Mutating an antibody Fv against a PepSY domain-containing protein

How does an antibody grip a surface made largely of small side chains and exposed backbone? This site, on a PepSY domain-containing protein from Phyllobacterium, consists mostly of an alanine-rich helix and nearby loops. It offers few bulky groups to bury, and any polar atom stripped of water needs a new partner.

The target sequence: MTRNTMQTAPADLQLACSSAAATKFGGDHASALPVSSAAVDGGKYQIILEAKGQRSTCLIDQAGTVLSLEKV

The starting Fv: VH: EVQLVQSGPELKKPGASVKVSCKASGYSKTAPFLNWVRQAPGQGLEWMGWIYIEYRLITYADDFKGRFVFSLDTSVSTAYLQISSLKAEDTAVYYCERNYSVDNWGQGTLVTVSS VL: DIQVTQSPSSLSASVGDRVTITCITSTDIGEHLNWYQQKPGKVPKLLISGASKLQPGVPSRFSGSGSGTDFTLTISSLQPEDVATYYCLQYKDIPRTFGQGTKVEIK

Modelled complex:
């Protein structure tokens, strides 16, 4: 099984995505939980968040800028 | 490019408070994170925590929960570090830092706590 | 907290020498490690991000390598202006943690 530690976003970027989701969709950042993360092209991360059965996709760069955030 | 300009050096007695400012200047884009880093005389760098500027989320390293308070005034693009109940071991240079497109450090603020 | 052990704590070398500084982390951090240079009396400067990405304006004699738990900063030919203390920083997890620093001097 290939270890995917390089695929996993740093914890502060995961927290940034949760905070962005709380701002955009309402709620507390602690309730929008990262359920997966993956490195994508251009040194970015795609993070899937889940809050109360709703999923969203956060695209974030290494500096912490949220590039997109959309409900699935 | 953005420059970080910090307030000047402070000389304080034990038990006093200090408030260090860190103002962004130059090009106006806001970085997502602003870090605070401490360096005691002759010692290494120590991460104190950060402010996620846009969403106002503050995180402290464990050793800095309590007497150390970060705050942000977005109307003047200025972050603050307040240290209450100052102790001699708080003597250090305090840096603000952010990494946006290019790594930026403030020039540092020396806080000296001496009786 | 992720412990970061930097070695050596200091070294003294001649101009032109190859210098190697290591950081070892207590857990696997992928490539989430930065290297900083702090010249005497100056603010720190980012040299290398993501274990191996050389920052703009940094001389090519500097290189970084490693992933997982073992990381290396190399200066291929030490120059007088490289006298500084070097720090690694892990940013995989919160809190971010610096290594203790390596002071580099010229003999």
């Amino acid at each position: 099984m290939t270890r995917n530690t390089m695929q996993t976003a740093p914890a502060d970027l995961q927290l940034a995505c949760s905070s962005a989701a709380a701002t955009k969709f309402g709620g507390d950042h602690a309730s929008a939980l990262p359920v997966s993360s993956a490195a994508v092209d251009g040194g970015k991360y795609q993070i899937i968040l889940e809050a109360k059965g709703q999923r969203s996709t956060c695209l974030i760069d290494q500096a912490g800028t949220v590039l997109s955030l959309e409900k699935v | 490019e953005v420059q970080l300009v910090q307030s000047g050096p402070e000389l304080k007695k034990p038990g006093a408070s200090v408030k260090v400012s860190c103002k962004a200047s130059g090009y106006s884009k806001t970085a997502p994170f602003l870090n605070w880093v401490r360096q005691a005389p002759g010692q290494g760098l120590e991460w104190m925590g950060w402010i996620y500027i846009e969403y106002r989320l503050i995180t402290y390293a464990d050793d800095f929960k309590g007497r150390f308070v970060f705050s942000l005034d977005t109307s003047v693009s200025t972050a603050y570090l307040q240290i209450s109940s100052l102790k001699a071991e708080d003597t250090a240079v305090y840096y603000c830092e952010r990494n946006y497109s290019v790594d930026n450090w403030g020039q540092g603020t020396l806080v000296t706590v001496s009786s | 907290d992720i412990q970061v052990t930097q070695s050596p704590s200091s070294l003294s070398a001649s101009v032109g020498d190859r210098v190697t500084i290591t950081c070892i982390t207590s857990t696997d951090i992928g490539e989430h490690l930065n290297w900083y240079q702090q010249k005497p009396g100056k603010v720190p400067k980012l040299l290398i991000s993501g274990a191996s990405k050389l920052q703009p304006g940094v001389p090519s004699r500097f290189s970084g390598s490693g992933s997982g738990t073992d990381f290396t900063l190399t200066i291929s030919s030490l120059q007088p202006e490289d006298v500084a203390t070097y720090y690694c920083l892990q940013y995989k997890d919160i809190p971010r943690t610096f290594g203790q620093g390596t002071k580099v001097e010229i003999k």

All structures and binding effects here are computed, not measured. Numbering runs sequentially along each chain rather than following an antibody scheme. Binder residues carry the label VH or VL, and unlabelled residues belong to the target. Each trial is compared with the parent sequence, the best design so far, and only mutations from an improving trial are carried forward.

Trial 1 pairs VH Asp103Ser, at a position with no steady target contact, with VL His32Tyr, where the histidine rests against Pro10 and hydrogen-bonds to the Thr8 backbone. If the binder undergoes these mutations, its complex is predicted to form about as readily. The tyrosine keeps both contacts, reaches Gln7 and Ala9, and hydrogen-bonds to Tyr45. These added contacts leave the lack of gain unexplained.

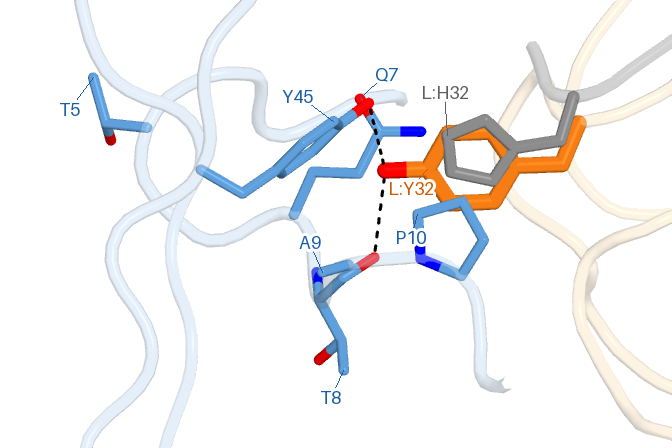
VL His32Tyr beside target Thr8, Pro10 and Tyr45, with the old side chain gray, the new one orange and target residues blue. The close-ups each come from a single predicted structure, whose polar contacts are dashed; the text counts only contacts that most of the models share.

Trial 2 makes VL Tyr91Asn and VL Asp93Gly. The tyrosine lies against Pro10, while the aspartate grazes Ala11. The pair makes predicted binding much weaker. No reliable pose emerges, so any explanation is tentative: Pro10 may lose its aromatic cover, and glycine may loosen the loop.

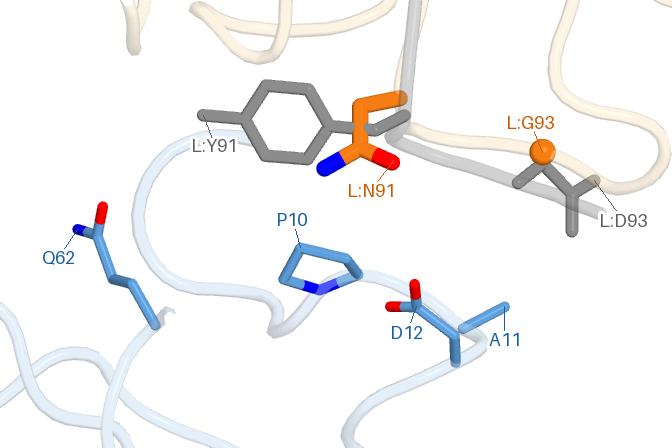
VL Tyr91Asn and VL Asp93Gly, overlaid on the parent's pose near target Pro10, Ala11 and Asp12.

In trial 3, VH Pro32Lys replaces a proline touching Gly64 and Thr65, and VL Asp28Ser replaces an aspartate that salt-bridges Arg3 and touches Thr5. These CDR1 mutations leave modelled binding about as it is. The lysine lies along Ala63 and Gly64, and the serine makes no steady contact, suggesting that the Arg3 bridge is dispensable.

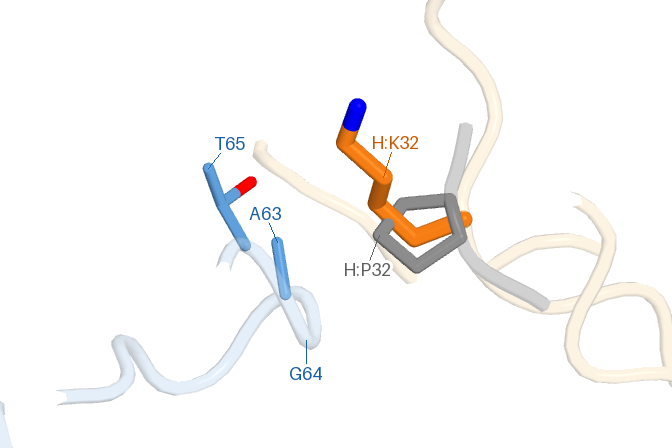
VH Pro32Lys beside target Ala63, Gly64 and Thr65.

Trial 4 changes two residues without steady target contacts, through VH Ala31Gly and VL Lys53Thr. With these mutations, the complex is expected to form about as readily. The glycine only brushes Gly64 and the threonine stays clear, so both positions seem peripheral.

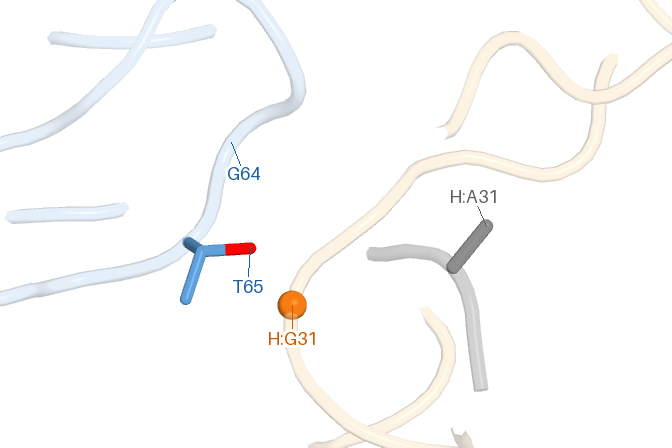
VH Ala31Gly near target Gly64 and Thr65, with the parent overlaid on the new pose.

Trial 5 combines VH Pro32Thr with VL Lys92Phe. The proline sits against Gly64 and Thr65, and the lysine shares a backbone-to-backbone hydrogen bond with Ala11. Together they make predicted binding stronger, and both enter the parent sequence. Threonine keeps the packing and bonds to the Ala63 backbone, while phenylalanine keeps the Ala11 bond and covers Thr5, Thr8 and Pro10. Either the hydrogen-bond donor, which proline lacks, or the added nonpolar surface could outweigh the lost bond between VL His32 and Thr8.

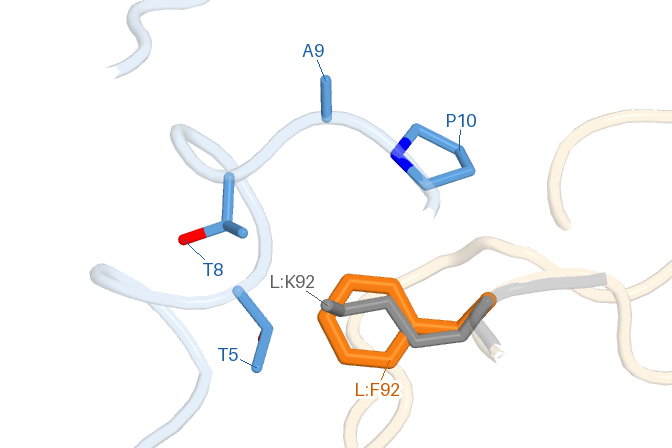
VL Lys92Phe beside target Thr5, Thr8 and Pro10.

Trial 6 makes VH Tyr52Gln and VL Phe92Val. The tyrosine touches Ala16 and bonds to the Gly64 backbone, and the phenylalanine covers Thr5, Thr8 and Pro10. These aromatic replacements greatly weaken computed binding. The variant cannot be placed with confidence, but one or both rings probably supply packing that smaller side chains cannot.

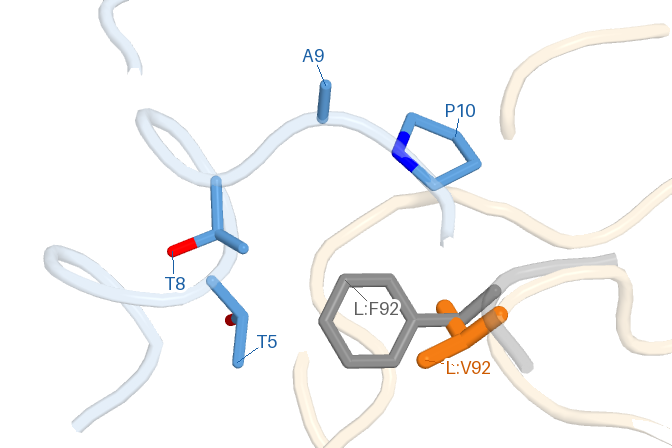
VL Phe92Val, overlaid on the parent's pose near target Thr5, Thr8 and Pro10.

In trial 7, VH Tyr100Gly removes a ring lying against Ala63, and VL Asp28Glu lengthens a residue that now touches Thr2 and bonds to Thr5. If the binder takes both, the complex is predicted to form less readily. Glycine scarcely reaches Ala63, and glutamate shifts to the backbone of Met1 and Thr2. Bonds to a probably mobile chain end may not repay lost packing and a looser CDR-H3.

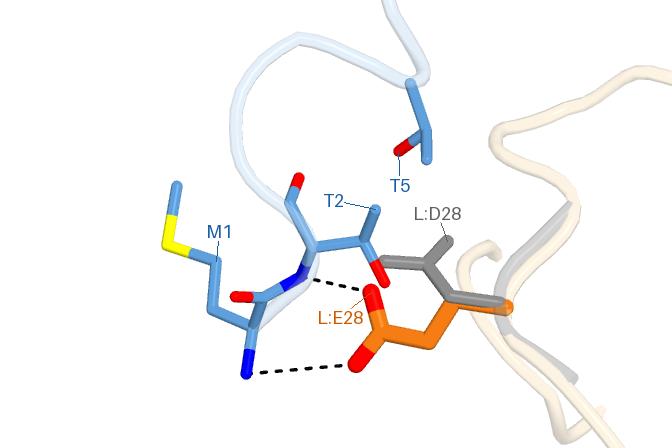
VL Asp28Glu beside target Met1, Thr2 and Thr5.

Trial 8 pairs VL Gly30Gln with VL Ile94Leu. The glycine's backbone bonds to Thr5, and the isoleucine touches Ala11 and Asp12. The pair makes modelled binding stronger and joins the parent sequence. Glutamine lies along Gln7 and Thr8, bonding to both the backbone and side chain of Thr8, while leucine keeps the Ala11 contact. Several Thr5 contacts disappear, so holding Thr8 may matter more, although the leucine could also contribute.

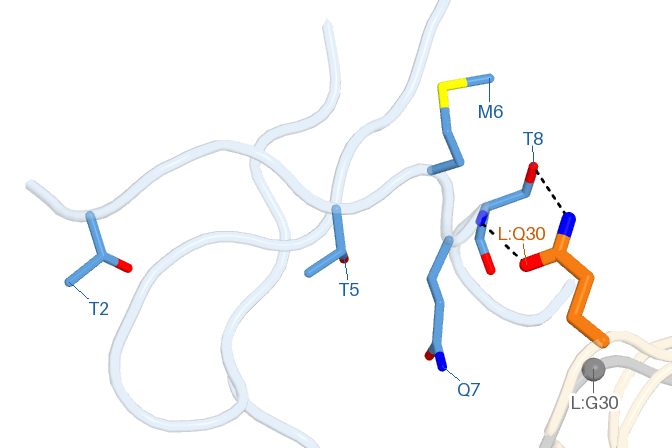
VL Gly30Gln beside target Thr5, Gln7 and Thr8.

Trial 9 makes VL Gln30Asp and VL Glu31Asp, replacing that Thr8-bonded glutamine and a glutamate that skims Gln7. These CDR-L1 mutations greatly weaken predicted binding. Both aspartates make only glancing contact, and the glutamine's bonds are gone. Aspartate is shorter and its carboxylate cannot donate a hydrogen bond, which plausibly explains the loss.

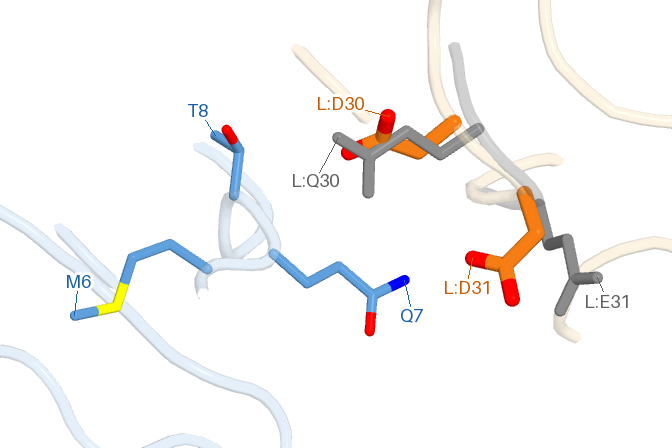
VL Gln30Asp and VL Glu31Asp beside target Met6, Gln7 and Thr8.

Trial 10 introduces VH Ala31Tyr and VH Thr32Tyr. The alanine has no steady contact, and the threonine bonds to the Ala63 backbone. With both mutations, the complex is expected to form less readily. Neither ring settles against the target, and the Ala63 bond is lost, probably because tyrosine holds its hydroxyl too far out.

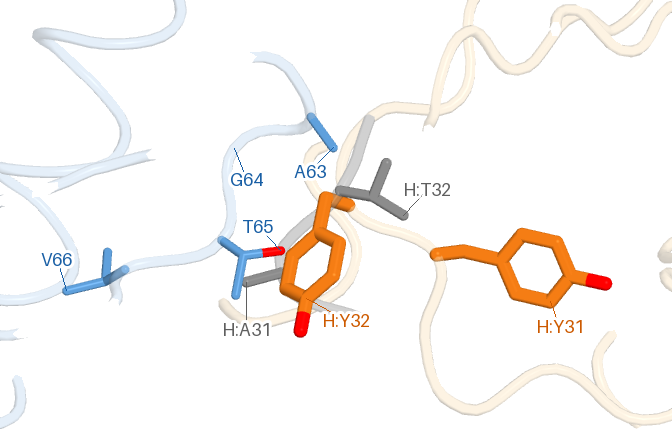
VH Ala31Tyr and VH Thr32Tyr near target Ala63 through Val66.

In trial 11, VL Leu94Ala trims a residue touching Ala11, and VL Arg96Lys changes the salt-bridge partner of Asp12. The pair makes computed binding weaker. Alanine loses contact, while lysine keeps the bridge. The cost may lie in lost packing, or in lysine being an imperfect substitute for arginine's broad guanidinium group.

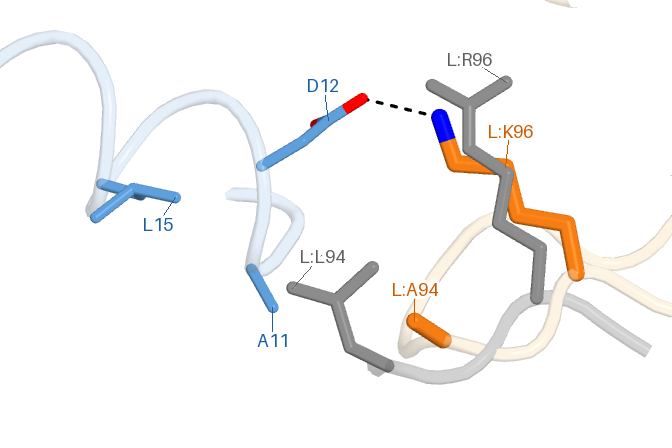
VL Leu94Ala and VL Arg96Lys beside target Ala11, Asp12 and Leu15.

Trial 12 makes VH Phe33Leu and VH Leu57Trp. The phenylalanine spans Asp12, Leu13, Ala63 and Gly64, and the leucine touches His29. These hydrophobic swaps greatly weaken predicted binding. VH Leu33 keeps only Gly64, VH Trp57 meets Ser19, and both the Asp12 salt bridge and the Ala63 hydrogen bond vanish. The phenylalanine may seat the centre of the interface, though the bulky tryptophan could also be disturbing it.

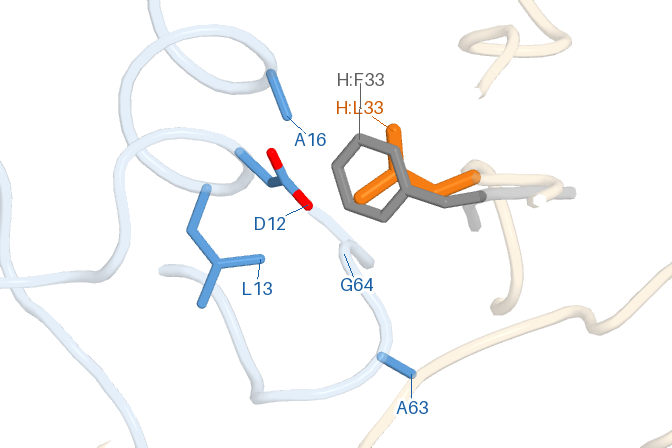
VH Phe33Leu among target Asp12, Leu13, Ala63 and Gly64.

Trial 13 combines VH Tyr100Thr, where the ring now only grazes Ala63, with VL Tyr91Lys, where the ring rests on Pro10. If the binder undergoes both, its complex is predicted to form less readily. Threonine still grazes Ala63, lysine hardly meets Pro10 or Asp12, and VH Thr32 loses its Ala63 bond. As in trial 2, Pro10 seems to prefer an aromatic neighbour, though neither trial isolates that change.

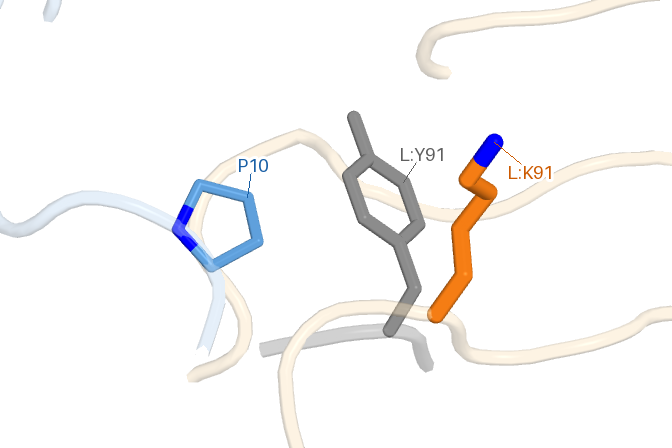
VL Tyr91Lys beside target Pro10.

Trial 14 pairs VH Glu54Pro, at a position without steady contact, with VL His32Tyr, where the histidine touches Pro10 and again bonds to the Thr8 backbone. The pair makes predicted binding stronger and enters the parent sequence. Tyrosine preserves those contacts and bonds to Tyr45, while proline stays off the target. The same tyrosine brings no net gain in trial 1, so the benefit may come from proline stiffening CDR-H2, or from the tyrosine's changed surroundings.

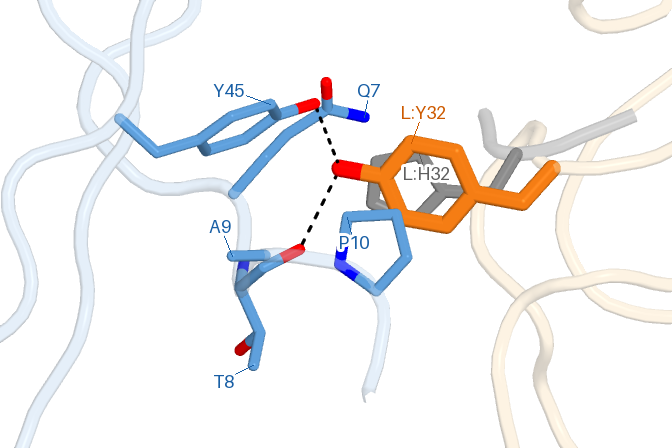
VL His32Tyr beside target Thr8, Pro10 and Tyr45.

Trial 15 makes VH Thr32Pro and VH Tyr100Arg. The threonine touches Ala63 and Gly64 and bonds to the Ala63 backbone, while the tyrosine skims Ala63. These VH mutations weaken modelled binding. Arginine salt-bridges Asp12, touches Leu13 and Ala63, and bonds to the Gln62 backbone, but proline gives up the Ala63 bond and VL Tyr91 leaves Pro10. A second positive partner for Asp12 may not repay those losses.

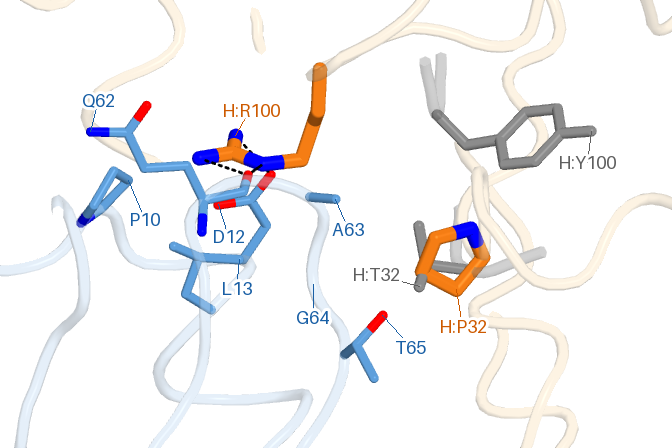
VH Thr32Pro and VH Tyr100Arg near target Asp12, Leu13, Gln62 and Ala63.

Trial 16 pairs VH Lys29Phe with VH Tyr100Arg. The lysine has no steady contact, and the tyrosine only brushes Ala63. With these mutations, the complex is predicted to form far less readily. Phenylalanine finds no partner and arginine again bridges to Asp12, while VH Thr32 loses its Ala63 bond and VH Trp50 leaves Leu15. Arginine may be displacing better contacts, although its effect cannot be separated from that of the phenylalanine.

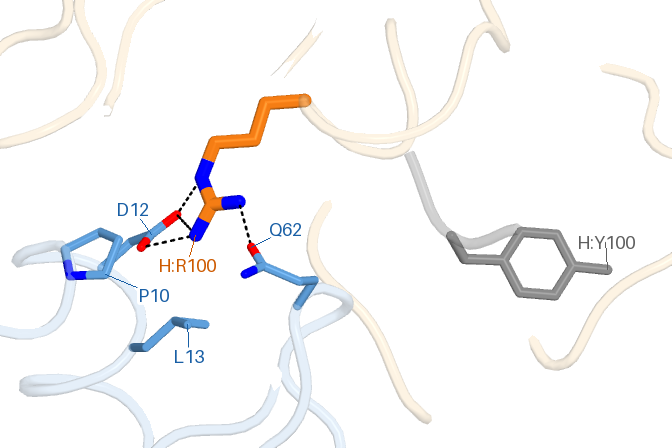
VH Tyr100Arg near target Pro10, Asp12 and Gln62, with the parent overlaid on the new pose.

The best design comes from trial 14 and is predicted to bind far better than the starting Fv. It carries VH Pro32Thr, VH Glu54Pro, VL Gly30Gln, VL His32Tyr, VL Lys92Phe and VL Ile94Leu.

Its sequence: VH: EVQLVQSGPELKKPGASVKVSCKASGYSKTATFLNWVRQAPGQGLEWMGWIYIPYRLITYADDFKGRFVFSLDTSVSTAYLQISSLKAEDTAVYYCERNYSVDNWGQGTLVTVSS VL: DIQVTQSPSSLSASVGDRVTITCITSTDIQEYLNWYQQKPGKVPKLLISGASKLQPGVPSRFSGSGSGTDFTLTISSLQPEDVATYYCLQYFDLPRTFGQGTKVEIK

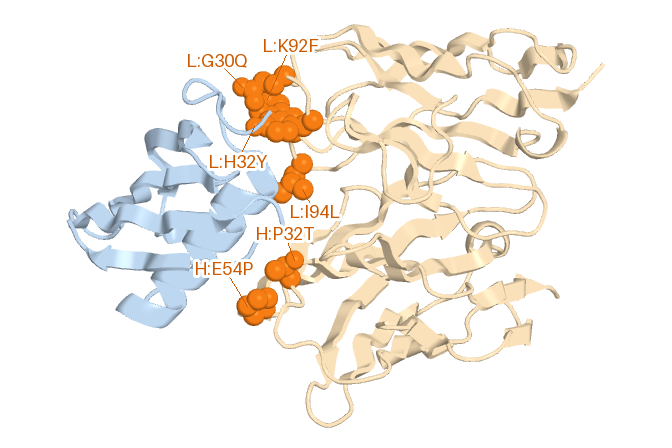
The final complex, with the target pale blue, the binder pale orange and side chains that differ from the start as orange spheres.

Because the mutations come in pairs, preferences at single positions remain inferences. The predictions favor aromatic cover over the stretch from Thr8 to Ala16, supplied by VL Tyr32, VL Tyr91, VL Phe92, VH Phe33, VH Trp50 and VH Tyr52, with VL Leu94, VH Tyr55 and VH Leu57 adding packing along the helix. They also favor neutral hydrogen-bond donors sized to reach exposed backbone, as VL Gln30 does at Thr8 and VH Thr32 at Ala63, and a single salt bridge to Asp12 from VL Arg96. They disfavor shrinking the interface rings or VL Leu94, placing a short acid at VL 30 or a bulky ring at VH 32, and adding arginine at VH 100.